Editing a nanobody against a LysR family regulator

The surface this nanobody covers is a patch of helices and adjoining loops, where nonpolar side chains lie among polar and charged ones. It belongs to a LysR family transcriptional regulator from Hyphomicrobiales, and the target sequence may represent just one domain of that protein.

Target sequence: MDAEALNTFLTVYRQRGFSNAARVLNRTQPAISHRISLLEQELGIPLFERMSTGIALSQAGRVLLPYP

Starting nanobody: QVQLVESGGGLVQAGGSLRLSCAASGSTFNIYLMGWYRQAPGKQRELVAVINRRGYSIYADSVEGRSTISSDNAKNTVYLQLSSLKPEDTAVYYCNALYGSDYNFRDVEVYWGQGTQVTVSS

Structure prediction before any mutation:
């Protein structure tokens, strides 16, 4: 896991979506989704969950947050 | 500005156990994730486990049930307890730390230890 993958993950979280993160990072949404998919493959677990109110962190996603 | 020192590696017989330690020093306040990786001869480095400041952890599938990561925040030290060791677990084990220098986290830095050898004999 490298810093660029983690920054992509954090940006998706902070922007509340893959489209928003793609816009902020000047990347396509498929590129962002692919980067997150690779990180999820490395960890063997999803980092995000779909909710009726939008996207949320999984339990694994919460582990990767840089906050105490 | 973070230094990591691994210890606890060595030679152990199959079925045995080892406890690896990773002590962090320097500007440790901004470390938010620590992890253990391993690299066997001729293979790529692979994740073993990661742990955050709250003590939540994630394990790679290959080691789930045979390893436990834990932390002692007062000592800035993270441990990896390996149990039921097999010859396939022979590798150099590396500790790393993910360091966030500011709130936007665009400046995430990764620090690595020098590694500790674990050798499991049959």
């Amino acid at each position: 896991m490298d810093a660029e993958a983690l920054n992509t993950f954090l940006t998706v979280y902070r922007q509340r979506g893959f489209s928003n993160a793609a816009r902020v990072l000047n990347r396509t949404q498929p590129a962002i989704s692919h980067r997150i998919s690779l990180l999820e493959q490395e960890l063997g677990i999803p980092l995000f969950e779909r909710m009726s109110t939008g996207i949320a962190l999984s339990q694994a996603g919460r582990v990767l947050l840089p906050y105490p | 500005q973070v230094q990591l020192v691994e210890s606890g590696g060595g030679l152990v017989q199959a079925g045995g156990s080892l406890r690896l330690s990773c002590a962090a020093s320097g500007s440790t306040f901004n470390i938010y994730l620590m992890g253990w990786y391993r690299q066997a001869p001729g293979k790529q480095r692979e994740l073993v486990a990661v742990i955050n400041r709250r003590g939540y952890s994630i394990y790679a599938d290959s080691v789930e049930g045979r390893s436990t990561i834990s932390s002692d925040n007062a000592k800035n030290t993270v441990y990896l307890q390996l149990s039921s060791l097999k010859p396939e677990d022979t590798a150099v084990y590396y500790c790393n730390a993910l360091y966030g220098s500011d709130y936007n986290f665009r400046d995430v830095e990764v620090y690595w230890g020098q590694g500790t050898q674990v050798t499991v004999s049959s």

All structures and binding outcomes here come from computer prediction, not experiment. Residues are numbered sequentially along each chain, without an antibody numbering scheme, and CDR1, CDR2 and CDR3 are the nanobody's binding loops.

Every candidate is made by editing the baseline, the best design so far, and replaces it only if predicted to bind better. The first baseline is the starting nanobody, whose L33, in CDR1, rests against the target's V63.

1. Does Y32F bring about stronger binding than the baseline's? No, predicted binding weakens. The binder's Y32, in CDR1, has no consistent contact with the target, and once its hydroxyl is removed the nanobody cannot be placed reliably. The contacts do not explain why so small an edit matters.

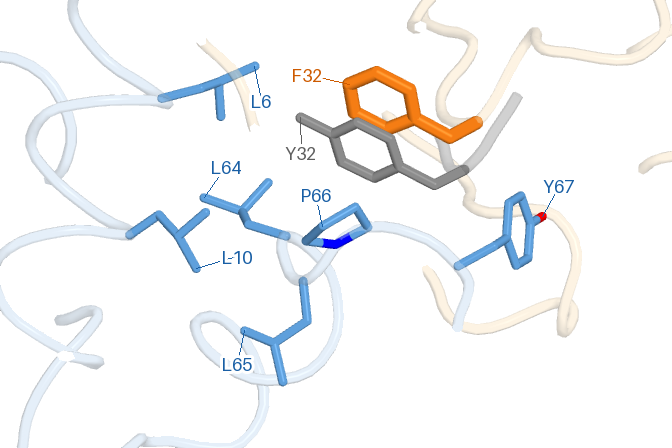
Y32F near the target's L64, L65 and P66, with the old side chain in gray, the new one in orange and target residues in blue. Throughout, dashed lines are the polar contacts of just the one model drawn; the description keeps to bonds found in a majority of the models.

2. Would you keep R54I+I58L+Y103W or drop it? Drop it; modelled binding suffers. Of these binder residues, only I58 in CDR2 reaches the target, grazing its L43, while R54 in CDR2 and Y103 in CDR3 make no lasting contact. The candidate is more hydrophobic but finds no dependable binding position, and the blame cannot be assigned to one edit.

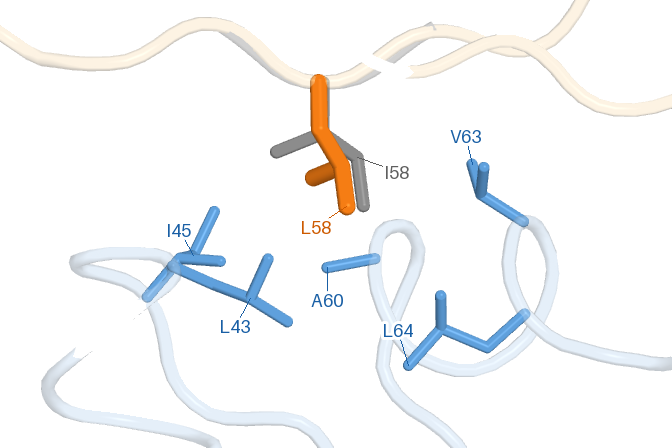
I58L near the target's L43, V63 and L64, with the candidate laid onto the baseline's pose.

3. How would L33V+N52V+R54I change the interaction with the target? It is predicted to weaken it. The binder's L33, which leans on the target's V63, is shortened, and two polar CDR2 residues without stable contacts become nonpolar. The resulting pose is uncertain. A shorter reach toward V63 could contribute, but the edits are not separated.

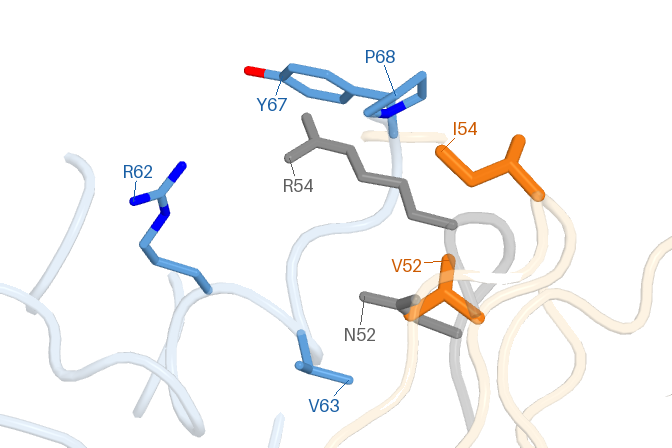
N52V and R54I beside the target's R62, V63, Y67 and P68.

4. Does N52I bind more strongly than the baseline? No, computed binding weakens. The binder's N52 has no regular partner on the target, so no specific lost contact accounts for the unreliable pose that follows. Isoleucine does give up the amide's capacity for hydrogen bonds, which may matter in this part of CDR2.

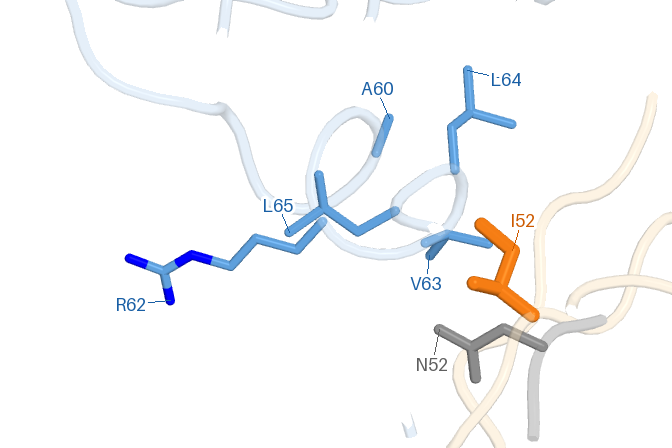
N52I near the target's R62, V63 and L64, with the candidate laid onto the baseline's pose.

5. Would you keep Y56L or drop it? Drop it; predicted binding suffers. The binder's Y56, in CDR2, makes no sustained contact, yet exchanging its aromatic ring for leucine leaves the placement of the nanobody in doubt. The contacts offer no reason.

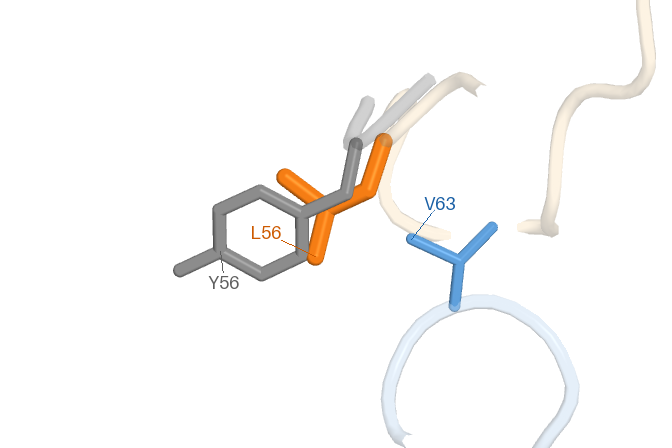
Y56L beside the target's V63.

6. How would Y59W+F105Q+R106H change the interaction? It likely wouldn't change predicted binding, so the baseline stays. All three binder positions go from no stable contact to touching the target. W59 in CDR2 meets the target's M1. In CDR3, Q105 hydrogen-bonds to the backbone of the target's G44 and lies against its I45 and P46, while H106 touches and hydrogen-bonds to its E49. The binder's Y32 also reaches the target's I45, and its R54 bonds to the target's E42 backbone. New contacts alone need not make a better design.

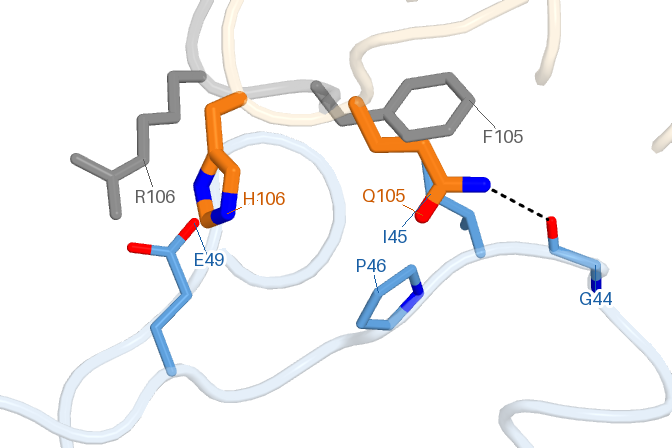
F105Q and R106H near the target's G44, I45, P46 and E49, with the old binder laid onto the new pose.

7. Does Y32S bring about stronger binding? No; predicted binding roughly matches the baseline, which is retained. The small serine brushes the target's I45, where tyrosine had no consistent contact. Serine keeps a hydroxyl that phenylalanine lacks, which might explain their different results, though no hydrogen bond appears to support that idea.

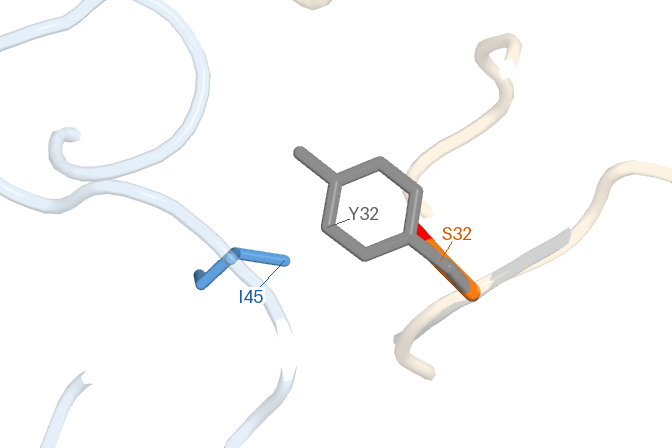
Y32S beside the target's I45, with the old binder laid onto the new pose.

8. Would you keep R54L or drop it? Drop it; computed binding suffers. The binder's R54 has no fixed partner here, and the leucine candidate has no trustworthy pose. Every candidate that makes this position nonpolar has fared worse, suggesting a preference for a polar or charged side chain that the contacts do not explain.

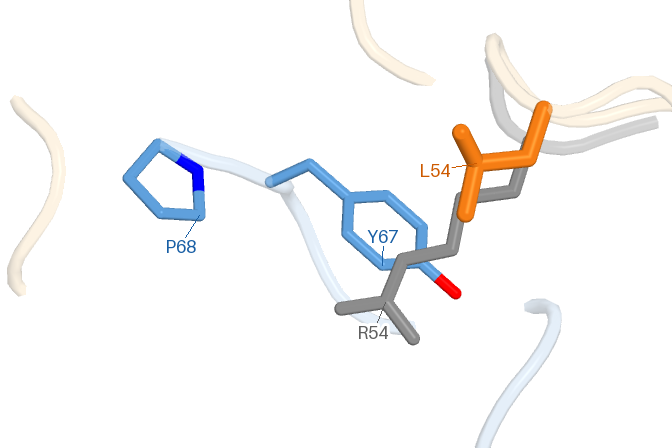
R54L beside the target's Y67 and P68.

9. How would L98P+F105Y+D107I change the interaction? It is predicted to strengthen it greatly, and this becomes the baseline. The nanobody shifts, and three CDR3 positions that had no stable contact now engage. P98 sits against the target's L6, and Y105 against its P66 and Y67. I107 nestles among the target's A3, L6 and N7, with a backbone hydrogen bond to N7. That largely nonpolar helix face plausibly suits isoleucine better than charged aspartate, although the edits share the credit. Elsewhere, the binder's L33 meets the target's L64, framework L47 meets the target's E42, and framework Y37 hydrogen-bonds to the target's M1 backbone.

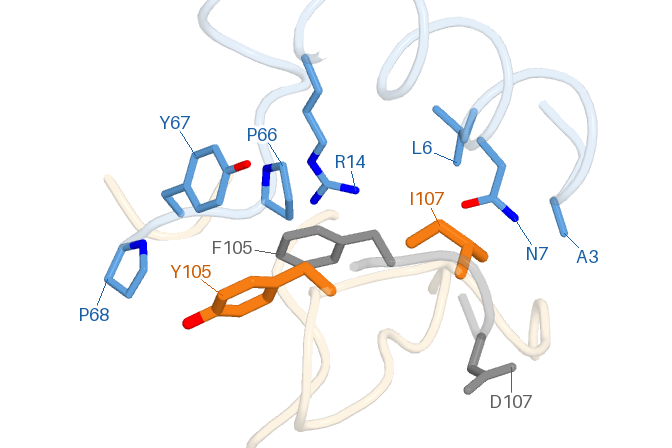
F105Y and D107I among the target's A3, L6, N7, R14, P66 and Y67.

10. Does Y105K bind more strongly than the new baseline? No; modelled binding is about equal, and Y105 stays. The ring's contacts with the target's P66 and Y67 give way to a hydrogen bond from the binder's backbone to the target's R14. The ring therefore seems dispensable, or else the new bond makes up for it.

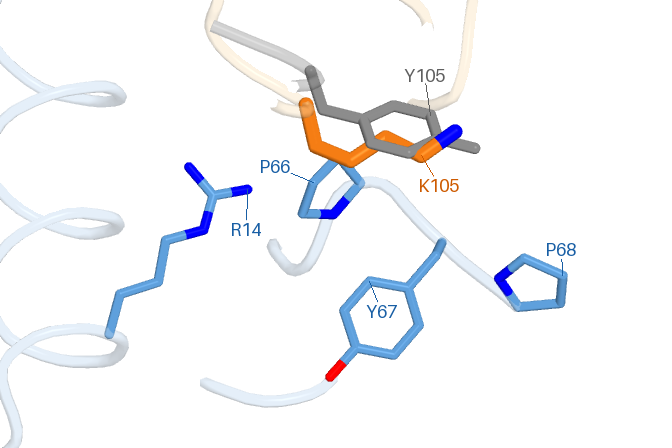
Y105K near the target's R14, P66 and Y67.

11. Would you keep P98I or drop it? Drop it; predicted binding suffers badly. Isoleucine still touches the target's L6, and the binder's V108 gains the target's A3. However, the binder's I107 loses A3, its V50 loses the target's M1, and its R54 loses a hydrogen bond to the target's R62 backbone. Proline restricts the backbone, so its value probably lies in shaping CDR3, which another nonpolar side chain need not do.

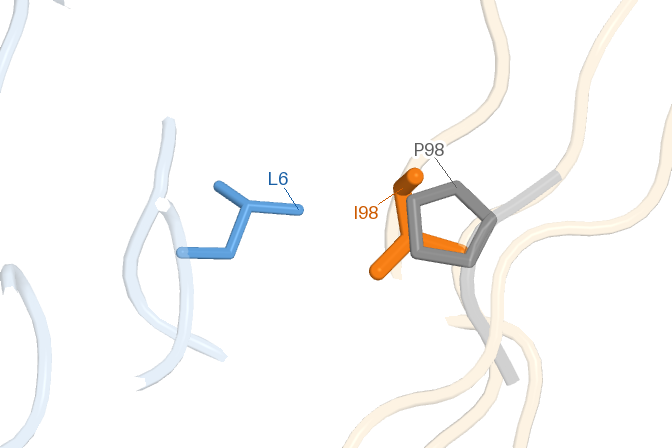
P98I beside the target's L6.

12. How would Y32E+N104Y+Y105L change the interaction? It is predicted to weaken it greatly. In the baseline, the binder's Y32 lies against the target's L65 and P66, its N104 backbone bonds to the target's R14, and its Y105 covers the target's P66 and Y67. None of the replacements holds a contact. The pose shifts, the binder's L33 returns to the target's V63, and its Y37, L47 and V50 lose their partners. Glutamate seems ill suited to a leucine and proline surface, but any of the edits could be responsible.

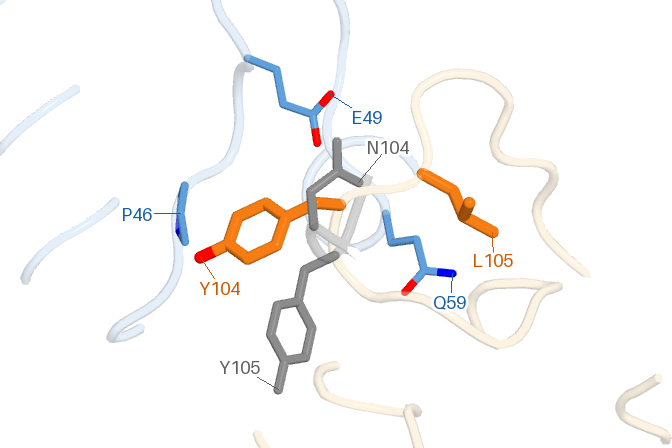
N104Y and Y105L with the target's P46, E49 and Q59, with the old binder laid onto the new pose.

13. Does Y56V bring about stronger binding? No, computed binding weakens sharply. Valine sits more firmly against the target's V63 than tyrosine, which only skims it, but the binder's nearby I58 loses the target's L43 and L64. The local gain appears to cost better nonpolar packing elsewhere in CDR2.

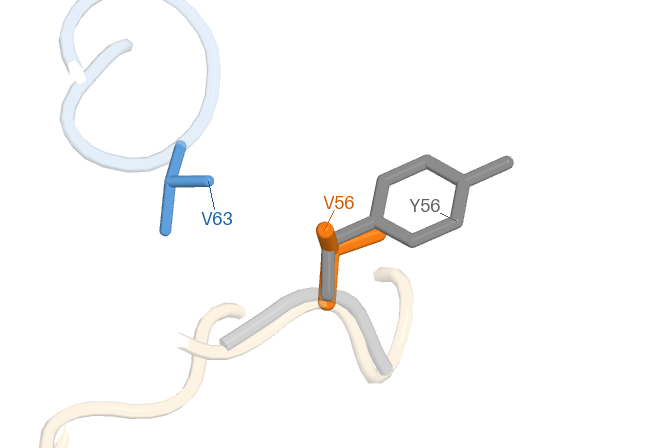
Y56V beside the target's V63.

14. Would you keep Y32K or drop it? Drop it; modelled binding suffers heavily. Lysine keeps contact with the target's P66 but not its L65. A flexible, charged chain is probably a poor substitute for a broad ring on this nonpolar loop. Serine was tolerated here only in the starting design, where the ring had no such contacts to lose.

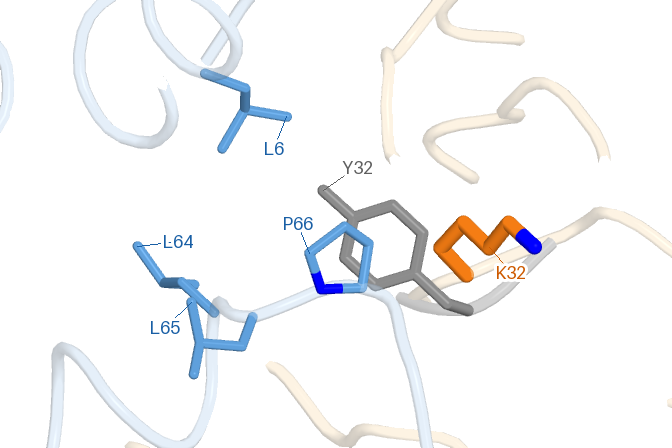
Y32K near the target's L64, L65 and P66.

15. How would Y56K change the interaction? It is predicted to weaken it severely. Lysine grazes the target's V63 just as tyrosine does, and the binder's Y32 gains the target's L64. Yet the binder's Y37 and V50 both lose the target's M1, and its L47 loses the target's E42. With leucine and valine also faring worse, Y56 may help seat the nanobody despite touching so little.

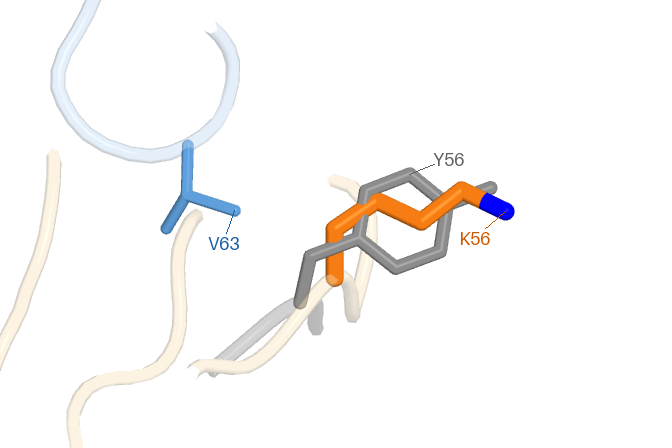
Y56K beside the target's V63.

16. Does S57R bind more strongly than the baseline? No, predicted binding weakens. Serine and arginine at this CDR2 position both make only glancing contact with the target's V63. Added bulk and charge beside a nonpolar residue may be unwelcome, but the contacts show no clear cause.

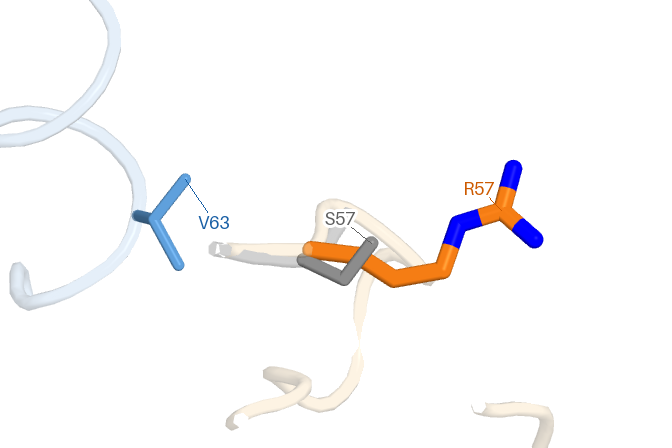
S57R beside the target's V63.

17. Would you keep Y32I+P98F+I107D or drop it? Drop it; computed binding suffers greatly. The edits remove the ring lying on the target's L65 and P66, the proline at its L6, and the isoleucine among its A3, L6 and N7. No reliable pose remains. Returning a charge to that helix face is plausibly costly, but this candidate cannot isolate the effect.

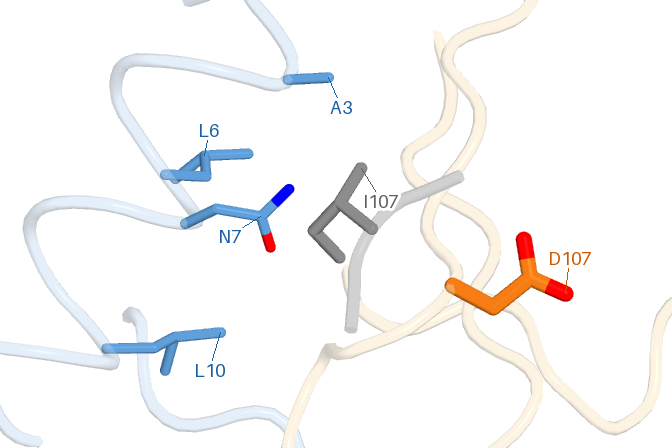
I107D near the target's A3, L6, N7 and L10, with the candidate laid onto the baseline's pose.

18. How would G100T change the interaction? It is predicted to strengthen it, and the edit is carried forward. Neither glycine nor threonine at this CDR3 position holds a contact with the target. Instead, the binder's Y32 gains a hydrogen bond to the target's L64 backbone, and its I107 extends to the target's L10. Threonine allows fewer backbone shapes than glycine, so it may steady the loop and help other residues settle.

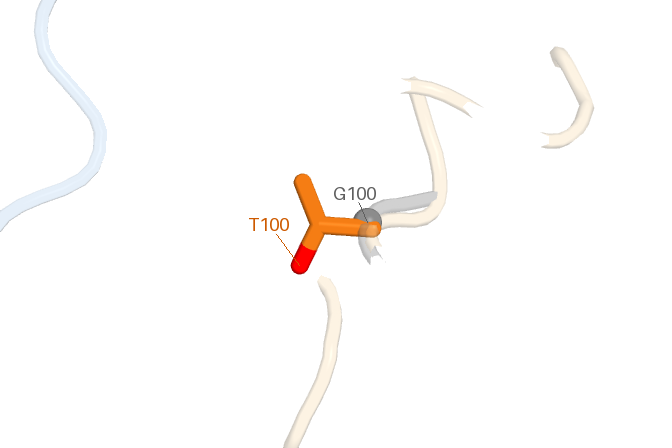
G100T, with no target residue close enough to be drawn.

The best design overall is candidate 18, which carries L98P+G100T+F105Y+D107I, all in CDR3. Its modelled interface is confident, and it is predicted to bind far better than the starting nanobody.

Final sequence: QVQLVESGGGLVQAGGSLRLSCAASGSTFNIYLMGWYRQAPGKQRELVAVINRRGYSIYADSVEGRSTISSDNAKNTVYLQLSSLKPEDTAVYYCNAPYTSDYNYRIVEVYWGQGTQVTVSS

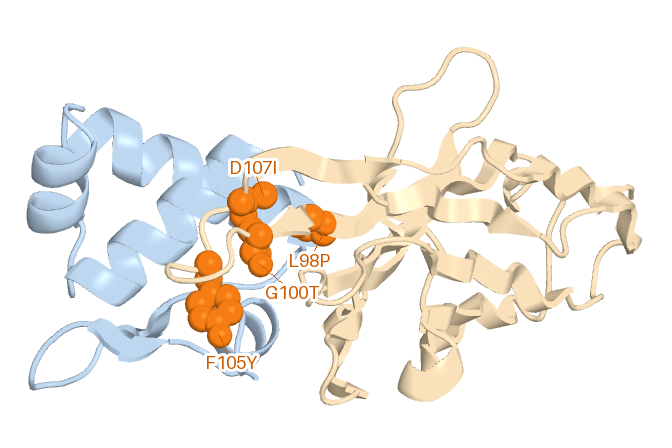
The final complex, with the target in pale blue, the binder in pale orange and side chains that differ from the start as orange spheres.

On the target's first helix, the predictions favor nonpolar side chains presented by a constrained CDR3. The binder's I107 covers the target's A3, L6, N7 and L10, with P98 against the target's L6 and V110 against its D2 and A3. Proline at binder position 98 is strongly preferred to isoleucine, and threonine at 100 helps without touching the target. The binder's backbone at 104 and 107 bonds to the target's R14 and N7, respectively, while position 105 accepts tyrosine or lysine.

Around the target's R62 to P66, the predictions favor nonpolar packing combined with hydrogen bonds to the target's backbone. The binder's Y32 supplies both, lying on L65 and P66 and bonding to L64. Its polar N52 and R54 bond to the target's V63 and R62, respectively. Its L33 meets the target's L64, and its I58 spans the target's L43, A60, V63 and L64. The binder's Y37 and V50 hold the target's M1, and its L47 rests on the target's E42 and L43.

The predictions argue against lysine at binder position 32 in this pose, nonpolar replacements at 52 and 54, and arginine at 57, and less directly against aspartate at 107. They also favor leaving the binder's Y56 in place, since a residue that hardly meets the target may still support those that do.